The target is a metallopeptidase family protein from Bacteria candidate phyla.

Target sequence: MDHKDFETLIADAVNSLPQSIRDKIRNVAFLVDENTMGNLLGLYHGVPNTHKPLYHPFLPDTITIYRKTIEQEARSAGEQLEKVVKRVVWHEIGHHLGFGEKKIRELEKKWAKEERI

Starting nanobody, numbered sequentially along its chain: EVQLVESGGGVVQPGGSLRLSCAASGFSISNDILYWYRQAAGIERELIASIDSRGITYYVDSVKGRFTISRDNSENTMYLQMNSLRAEDTGLYYCASLRIIVPDVGASIEYWGQGTLVTVSS

Predicted structure:
Amino acid sequence: MDHKDFETLIADAVNSLPQSIRDKIRNVAFLVDENTMGNLLGLYHGVPNTHKPLYHPFLPDTITIYRKTIEQEARSAGEQLEKVVKRVVWHEIGHHLGFGEKKIRELEKKWAKEERI
Amino acid sequence: EVQLVESGGGVVQPGGSLRLSCAASGFSISNDILYWYRQAAGIERELIASIDSRGITYYVDSVKGRFTISRDNSENTMYLQMNSLRAEDTGLYYCASLRIIVPDVGASIEYWGQGTLVTVSS
């Protein structure tokens, strides 16, 4: 899967969220990391972000997406790559919104019922 | 394939000049915010300059007046003109792009180059 296809999967995952959730997202940047960090699929980094412009008007929260770990998860679970990407993106958006793990899992079910098509 | 490729690094004397290029392929930089970062040995990467899609620039104090960032959207390339180089400017120089992927949400993706080495020594 090339980078352009992975970018499309991330964009589709964000676009699939209900409008009410998309309205709450504030300036977030995704980083597709080709390296691994253990078994992590994604990681949300809120303020402070020491590697981003501190004086630029855009100081976005960063969500790292670990491409190789996600691809491995899709293969081992026998899932479509797009579904794994969506699950990871939604989960990290949950952190961006300020929720913990249990609440995020509950919200993901609710979001799936209200998914934008 | 989406890539950012830096070039133009090398060895120069203090007071010298270099021009770095960052060529993008697989996407258009026209709507991106573009950045130059540098990393000295044993130190975290630091932002040194940025330029947005309107051409508005930012520089950290240590390079202001000596470095000039620019973009040429028709060549899909960003540049860093570095003048009056000092030993402390030695490091690995990376370009980065912040590309909008979902405009109505403010969601973007970061792309990074692999770096080009600048050595300032006598």

All structures and binding effects here are computed, and would need experiments to confirm them.

## Round 1

Is Y35L+E110V harmful or helpful to the complex?

Prediction: Neither; roughly neutral. Like the glutamate before it, binder Val110 touches target Leu31 and hydrogen-bonds to the Phe30 backbone, and it also reaches Ala29. Binder Tyr35 has no steady contact, and leucine only grazes target Phe58. The starting sequence remains the working design.

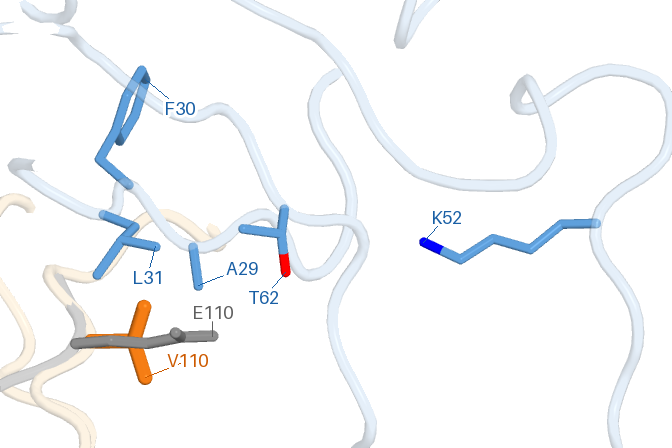
E110V (old side chain gray, new orange) near target Ala29, Phe30 and Leu31 (blue). Dashes in these pictures mark polar contacts in a single prediction; a bond that most other predictions lack is treated as absent in the text.

## Round 2

Any binding penalty from Y35W+I109V?

Prediction: None, and no bonus either. Binder Trp35 reaches target Pro60, while the shorter Val109 keeps target Phe30 but loses Glu7. Gain and loss may cancel, and neither replacement is kept.

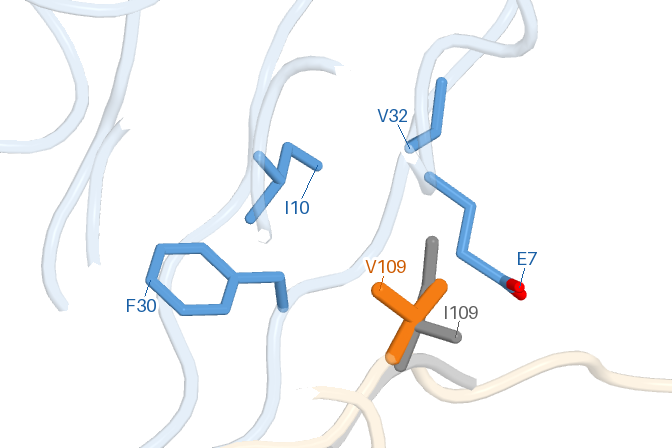
I109V near target Glu7, Ile10 and Phe30.

## Round 3

What is the binding consequence of R99I?

Prediction: Reduced binding. Binder Arg99 forms a salt bridge with Glu7 on a target helix, whereas uncharged isoleucine finds no lasting partner. The lost charge pair is the likely cause, and arginine stays.

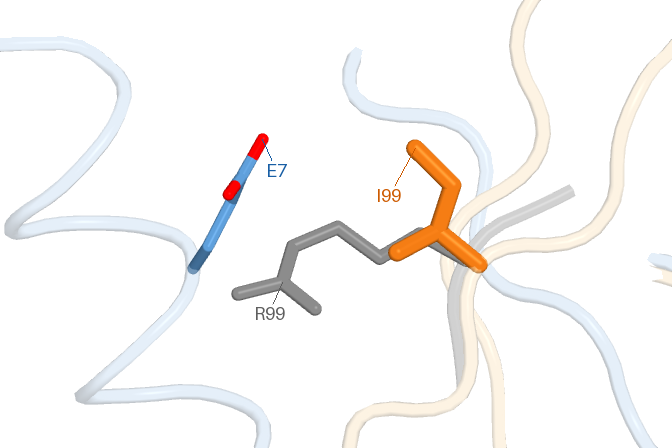
R99I near target Glu7.

## Round 4

Does G106Q damage binding?

Prediction: It doesn't; binding is stable. Binder residue 106 hydrogen-bonds to target Val28 through its backbone, which glutamine supplies just as glycine does. A salt bridge appears between binder Asp104 and target Arg22, without net benefit. Glycine stays.

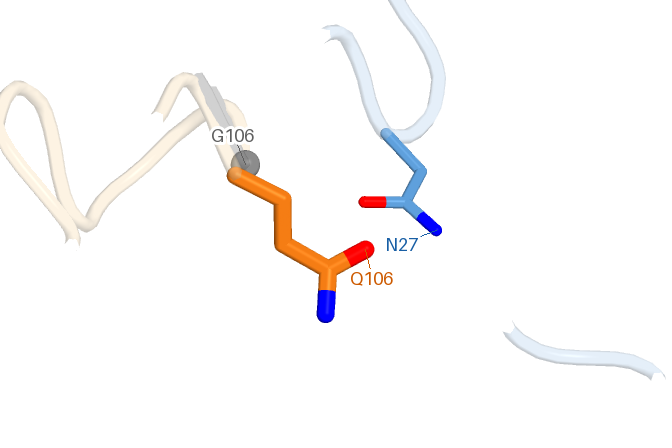
G106Q near target Asn27.

## Round 5

What is the expected outcome of S108L+Y111K?

Prediction: Probably diminished binding. Binder Leu108 keeps serine's backbone bonds to target Val28 and Phe30 and adds contact with Ala29. Binder Lys111 trades tyrosine's hydrogen bond to target Glu7 for a salt bridge. These apparent gains do not explain the decline, and both replacements are dropped.

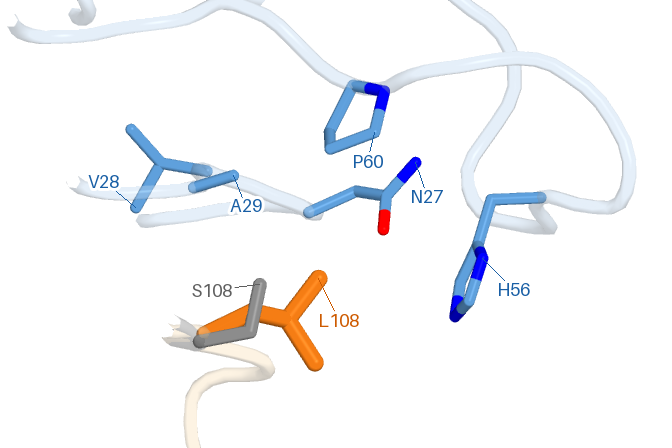
S108L near target Val28, Ala29 and Pro60.

## Round 6

Does D104G+V105I help or harm the complex?

Prediction: It harms it. In the working design, Val105 nestles against target Val14, Arg22 and Ile25, while binder Asp104 has no steady partner. The variant cannot be placed reliably, so a floppier loop or crowding by isoleucine is only a guess. Neither replacement is kept.

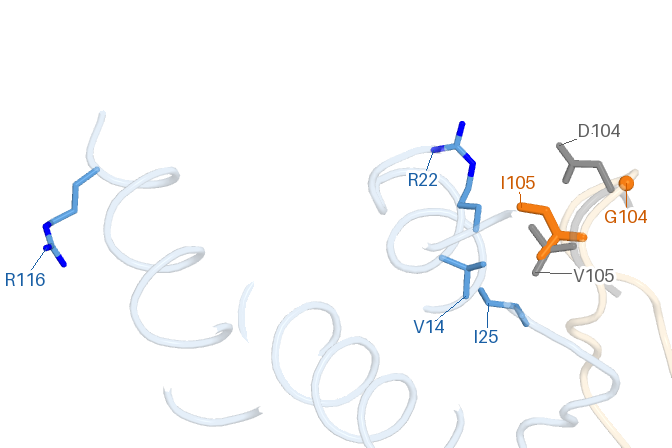
D104G+V105I near target Val14, Arg22 and Ile25.

## Round 7

Any binding penalty from I101F?

Prediction: Yes, a large one. Binder Ile101 fits against Glu7, Ile10 and Ala11 on the target helix. With phenylalanine, no dependable arrangement emerges, suggesting that the rigid ring is too bulky here. Isoleucine stays.

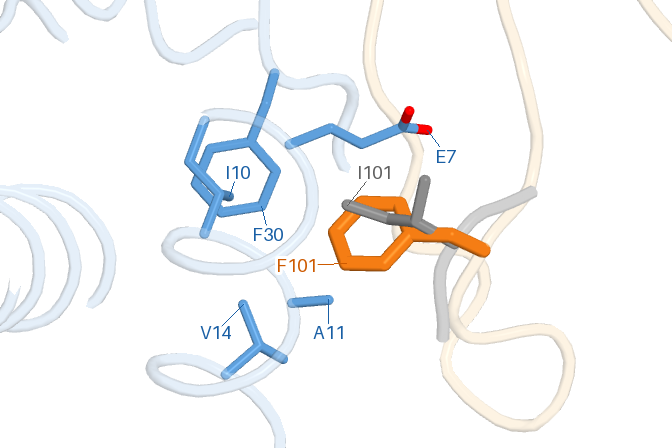
I101F near target Glu7, Ile10 and Ala11.

## Round 8

How does E110L affect binding?

Prediction: Enhanced binding. Binder residue 110 keeps its backbone bond to target Phe30, but its side chain moves from target Leu31 to Leu59. Binder Tyr35 and Tyr37 also meet that leucine, and binder Tyr58 reaches target Phe58. Leucine plausibly completes a hydrophobic cluster around this target loop, which the shorter valine of round 1 does not reach. E110L enters the working design.

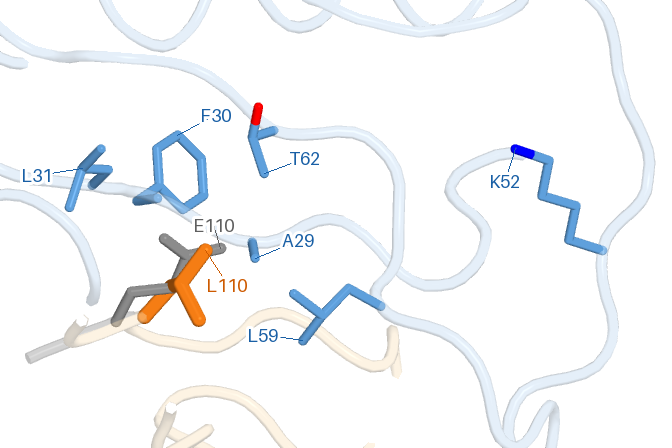
E110L near target Phe30, Leu31 and Leu59.

## Round 9

What should we expect from S108P+L110N?

Prediction: Probably much weaker binding. Both binder positions normally pair with the target strand, and the variant has no trustworthy placement. Proline lacks the backbone NH used in strand pairing, and polar asparagine seems a poor partner for target Leu59. Either could be responsible; both are dropped.

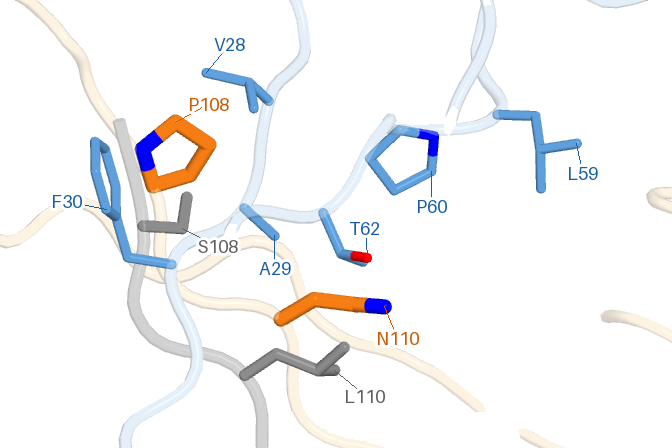
S108P+L110N near target Val28, Phe30 and Leu59.

## Round 10

Is V105E+S108V harmful or helpful?

Prediction: Very harmful. Binder Glu105 gains a salt bridge to target Arg22, but loses valine's contact with target Ile25 and sits near the like-charged Asp23. Binder Val108 touches target Ala29 and Tyr55, yet the backbone bonds from binder positions 106 and 108 to target Val28 disappear. Repulsion and a frayed strand may outweigh the new bridge. The pair is discarded.

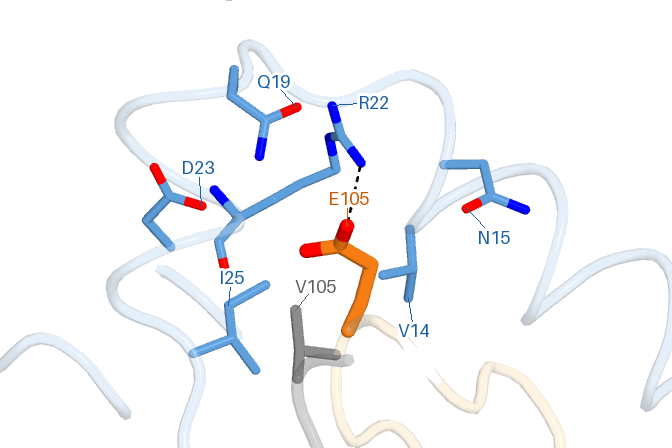
V105E near target Arg22, Asp23 and Ile25.

## Round 11

Does Y58A+S108G carry a binding penalty?

Prediction: Yes, it does. Binder Ala58 still touches target Phe58 but loses tyrosine's contact with Pro57. Binder Gly108 preserves serine's backbone bonds. Contacts with target Leu59 and Pro60 also vanish, so a looser hold on that loop may be the cost. Neither replacement is kept.

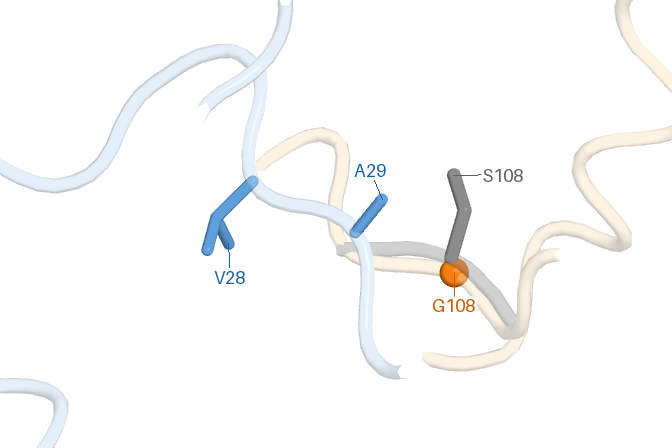
S108G near target Val28 and Ala29.

## Round 12

What does S50Y+L110D do to binding?

Prediction: Greatly reduced binding. Binder Ser50 only brushes target Pro57, and binder Leu110 rests against target Leu59. The variant's geometry is uncertain, but tyrosine could crowd the loop, and aspartate would put a charge in the hydrophobic cluster. Both are dropped.

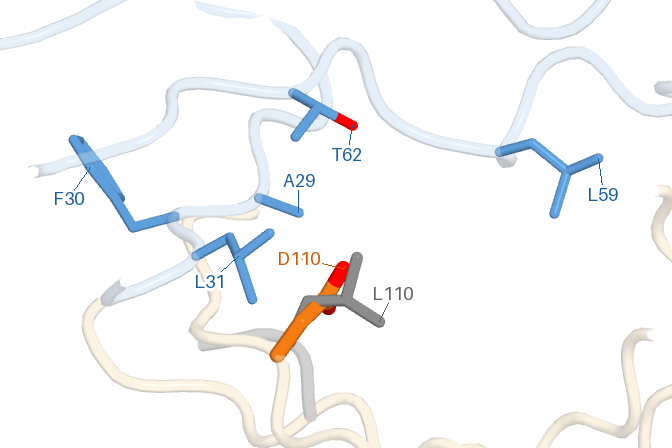
L110D near target Phe30, Leu31 and Leu59.

## Round 13

Does I109F damage binding?

Prediction: It doesn't; binding holds steady. Binder Ile109 touches target Glu7, and phenylalanine adds Ile10 and Phe30. Meanwhile binder Val102 loses target Ala11, perhaps offsetting the gain. The working design is unchanged.

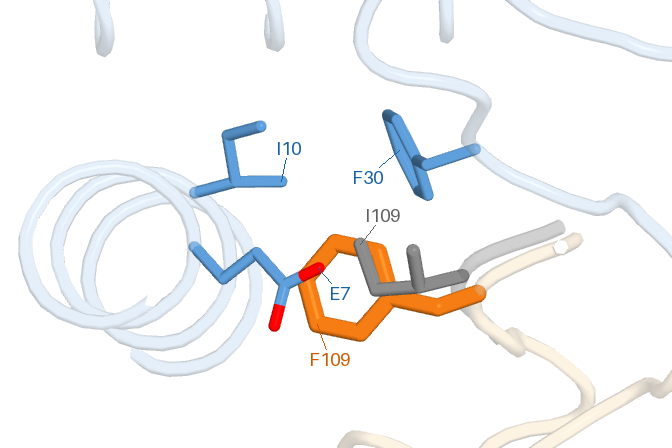
I109F near target Glu7, Ile10 and Phe30.

## Round 14

What is the expected outcome of R99K+I100P?

Prediction: Probably improved binding. Binder Lys99 preserves the salt bridge to target Glu7, and neither residue at binder position 100 has a steady contact. The contacts do not explain the gain, though proline might stiffen CDR3 in a useful shape. Both replacements join the working design, their contributions unseparated.

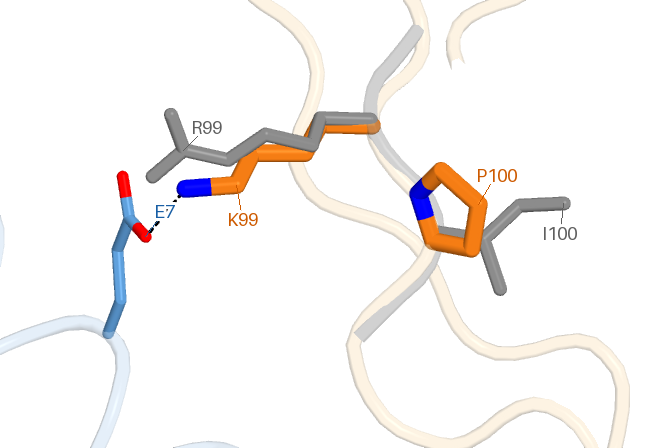
R99K+I100P near target Glu7.

## Round 15

Is I109F+L110M helpful or harmful?

Prediction: Harmful. Binder Phe109 again adds target Ile10 and Phe30, but binder Met110 leaves target Leu59 for Leu31. The nanobody shifts, losing further loop contacts and its Lys99 salt bridge. Since I109F alone is neutral in round 13, suspicion falls on methionine or the combination, although the background has changed. Neither is kept.

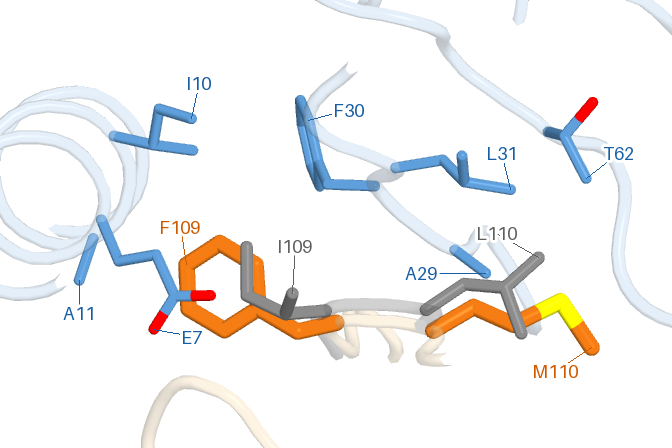
I109F+L110M near target Ile10, Phe30 and Leu31.

## Round 16

Any binding penalty from R54D+I109M?

Prediction: None; it's a bonus. Binder Met109 keeps isoleucine's contact with target Glu7 and adds Ile10 and Phe30. Phenylalanine reaches these too, so methionine's flexibility may be what suits this gap between helix and strand. Binder position 54, in CDR2, has no steady contact before or after, but its charge reversal could still contribute. Both are kept.

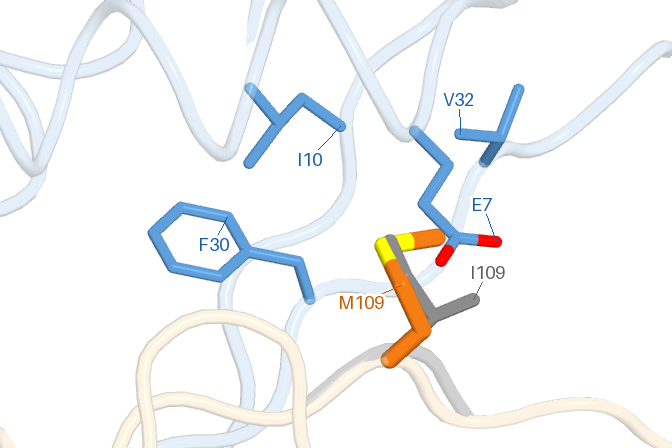
I109M near target Glu7, Ile10 and Phe30.

## What the predictions favor

The best design carries R54D+R99K+I100P+I109M+E110L and is predicted to bind far better than the start, with a confidently modelled interface.

Final sequence: EVQLVESGGGVVQPGGSLRLSCAASGFSISNDILYWYRQAAGIERELIASIDSDGITYYVDSVKGRFTISRDNSENTMYLQMNSLRAEDTGLYYCASLKPIVPDVGASMLYWGQGTLVTVSS

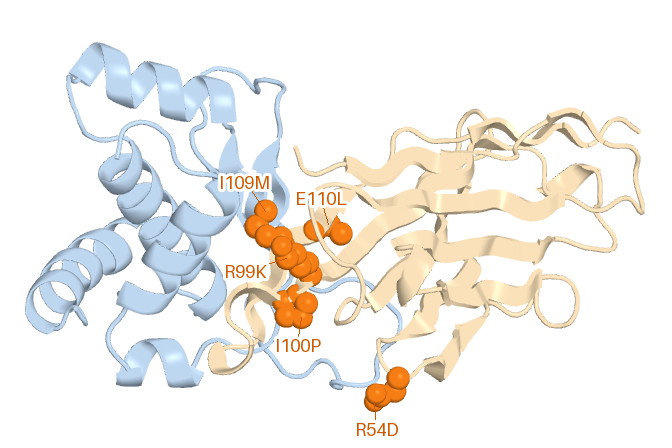
The final complex, with the target pale blue, the binder pale orange and the replaced side chains as orange spheres.

The predictions favor a CDR3 that pairs with the target strand at Val28 and Phe30 through the backbones of binder Gly106, Ser108 and Leu110. Position 106 tolerates glutamine, while every variant replacing Ser108 fares worse, though always alongside another change.

On one side, target Glu7 calls for a positive charge at binder position 99 and also accepts a hydrogen bond from Tyr111. Nonaromatic hydrophobic side chains, binder Ile101, Val102, Val105 and Met109, cover the helices and nearby surface. On the other side, the target loop from Pro57 to Pro60 favors leucine at binder position 110, supported by Tyr35, Tyr37, Leu47, Tyr58, Leu98 and Trp112.

The predictions argue against a bulky ring at binder position 101 and against removing the charge at 99. Less directly, from paired replacements, they also discourage proline at 108, glutamate at 105 and short polar side chains at 110.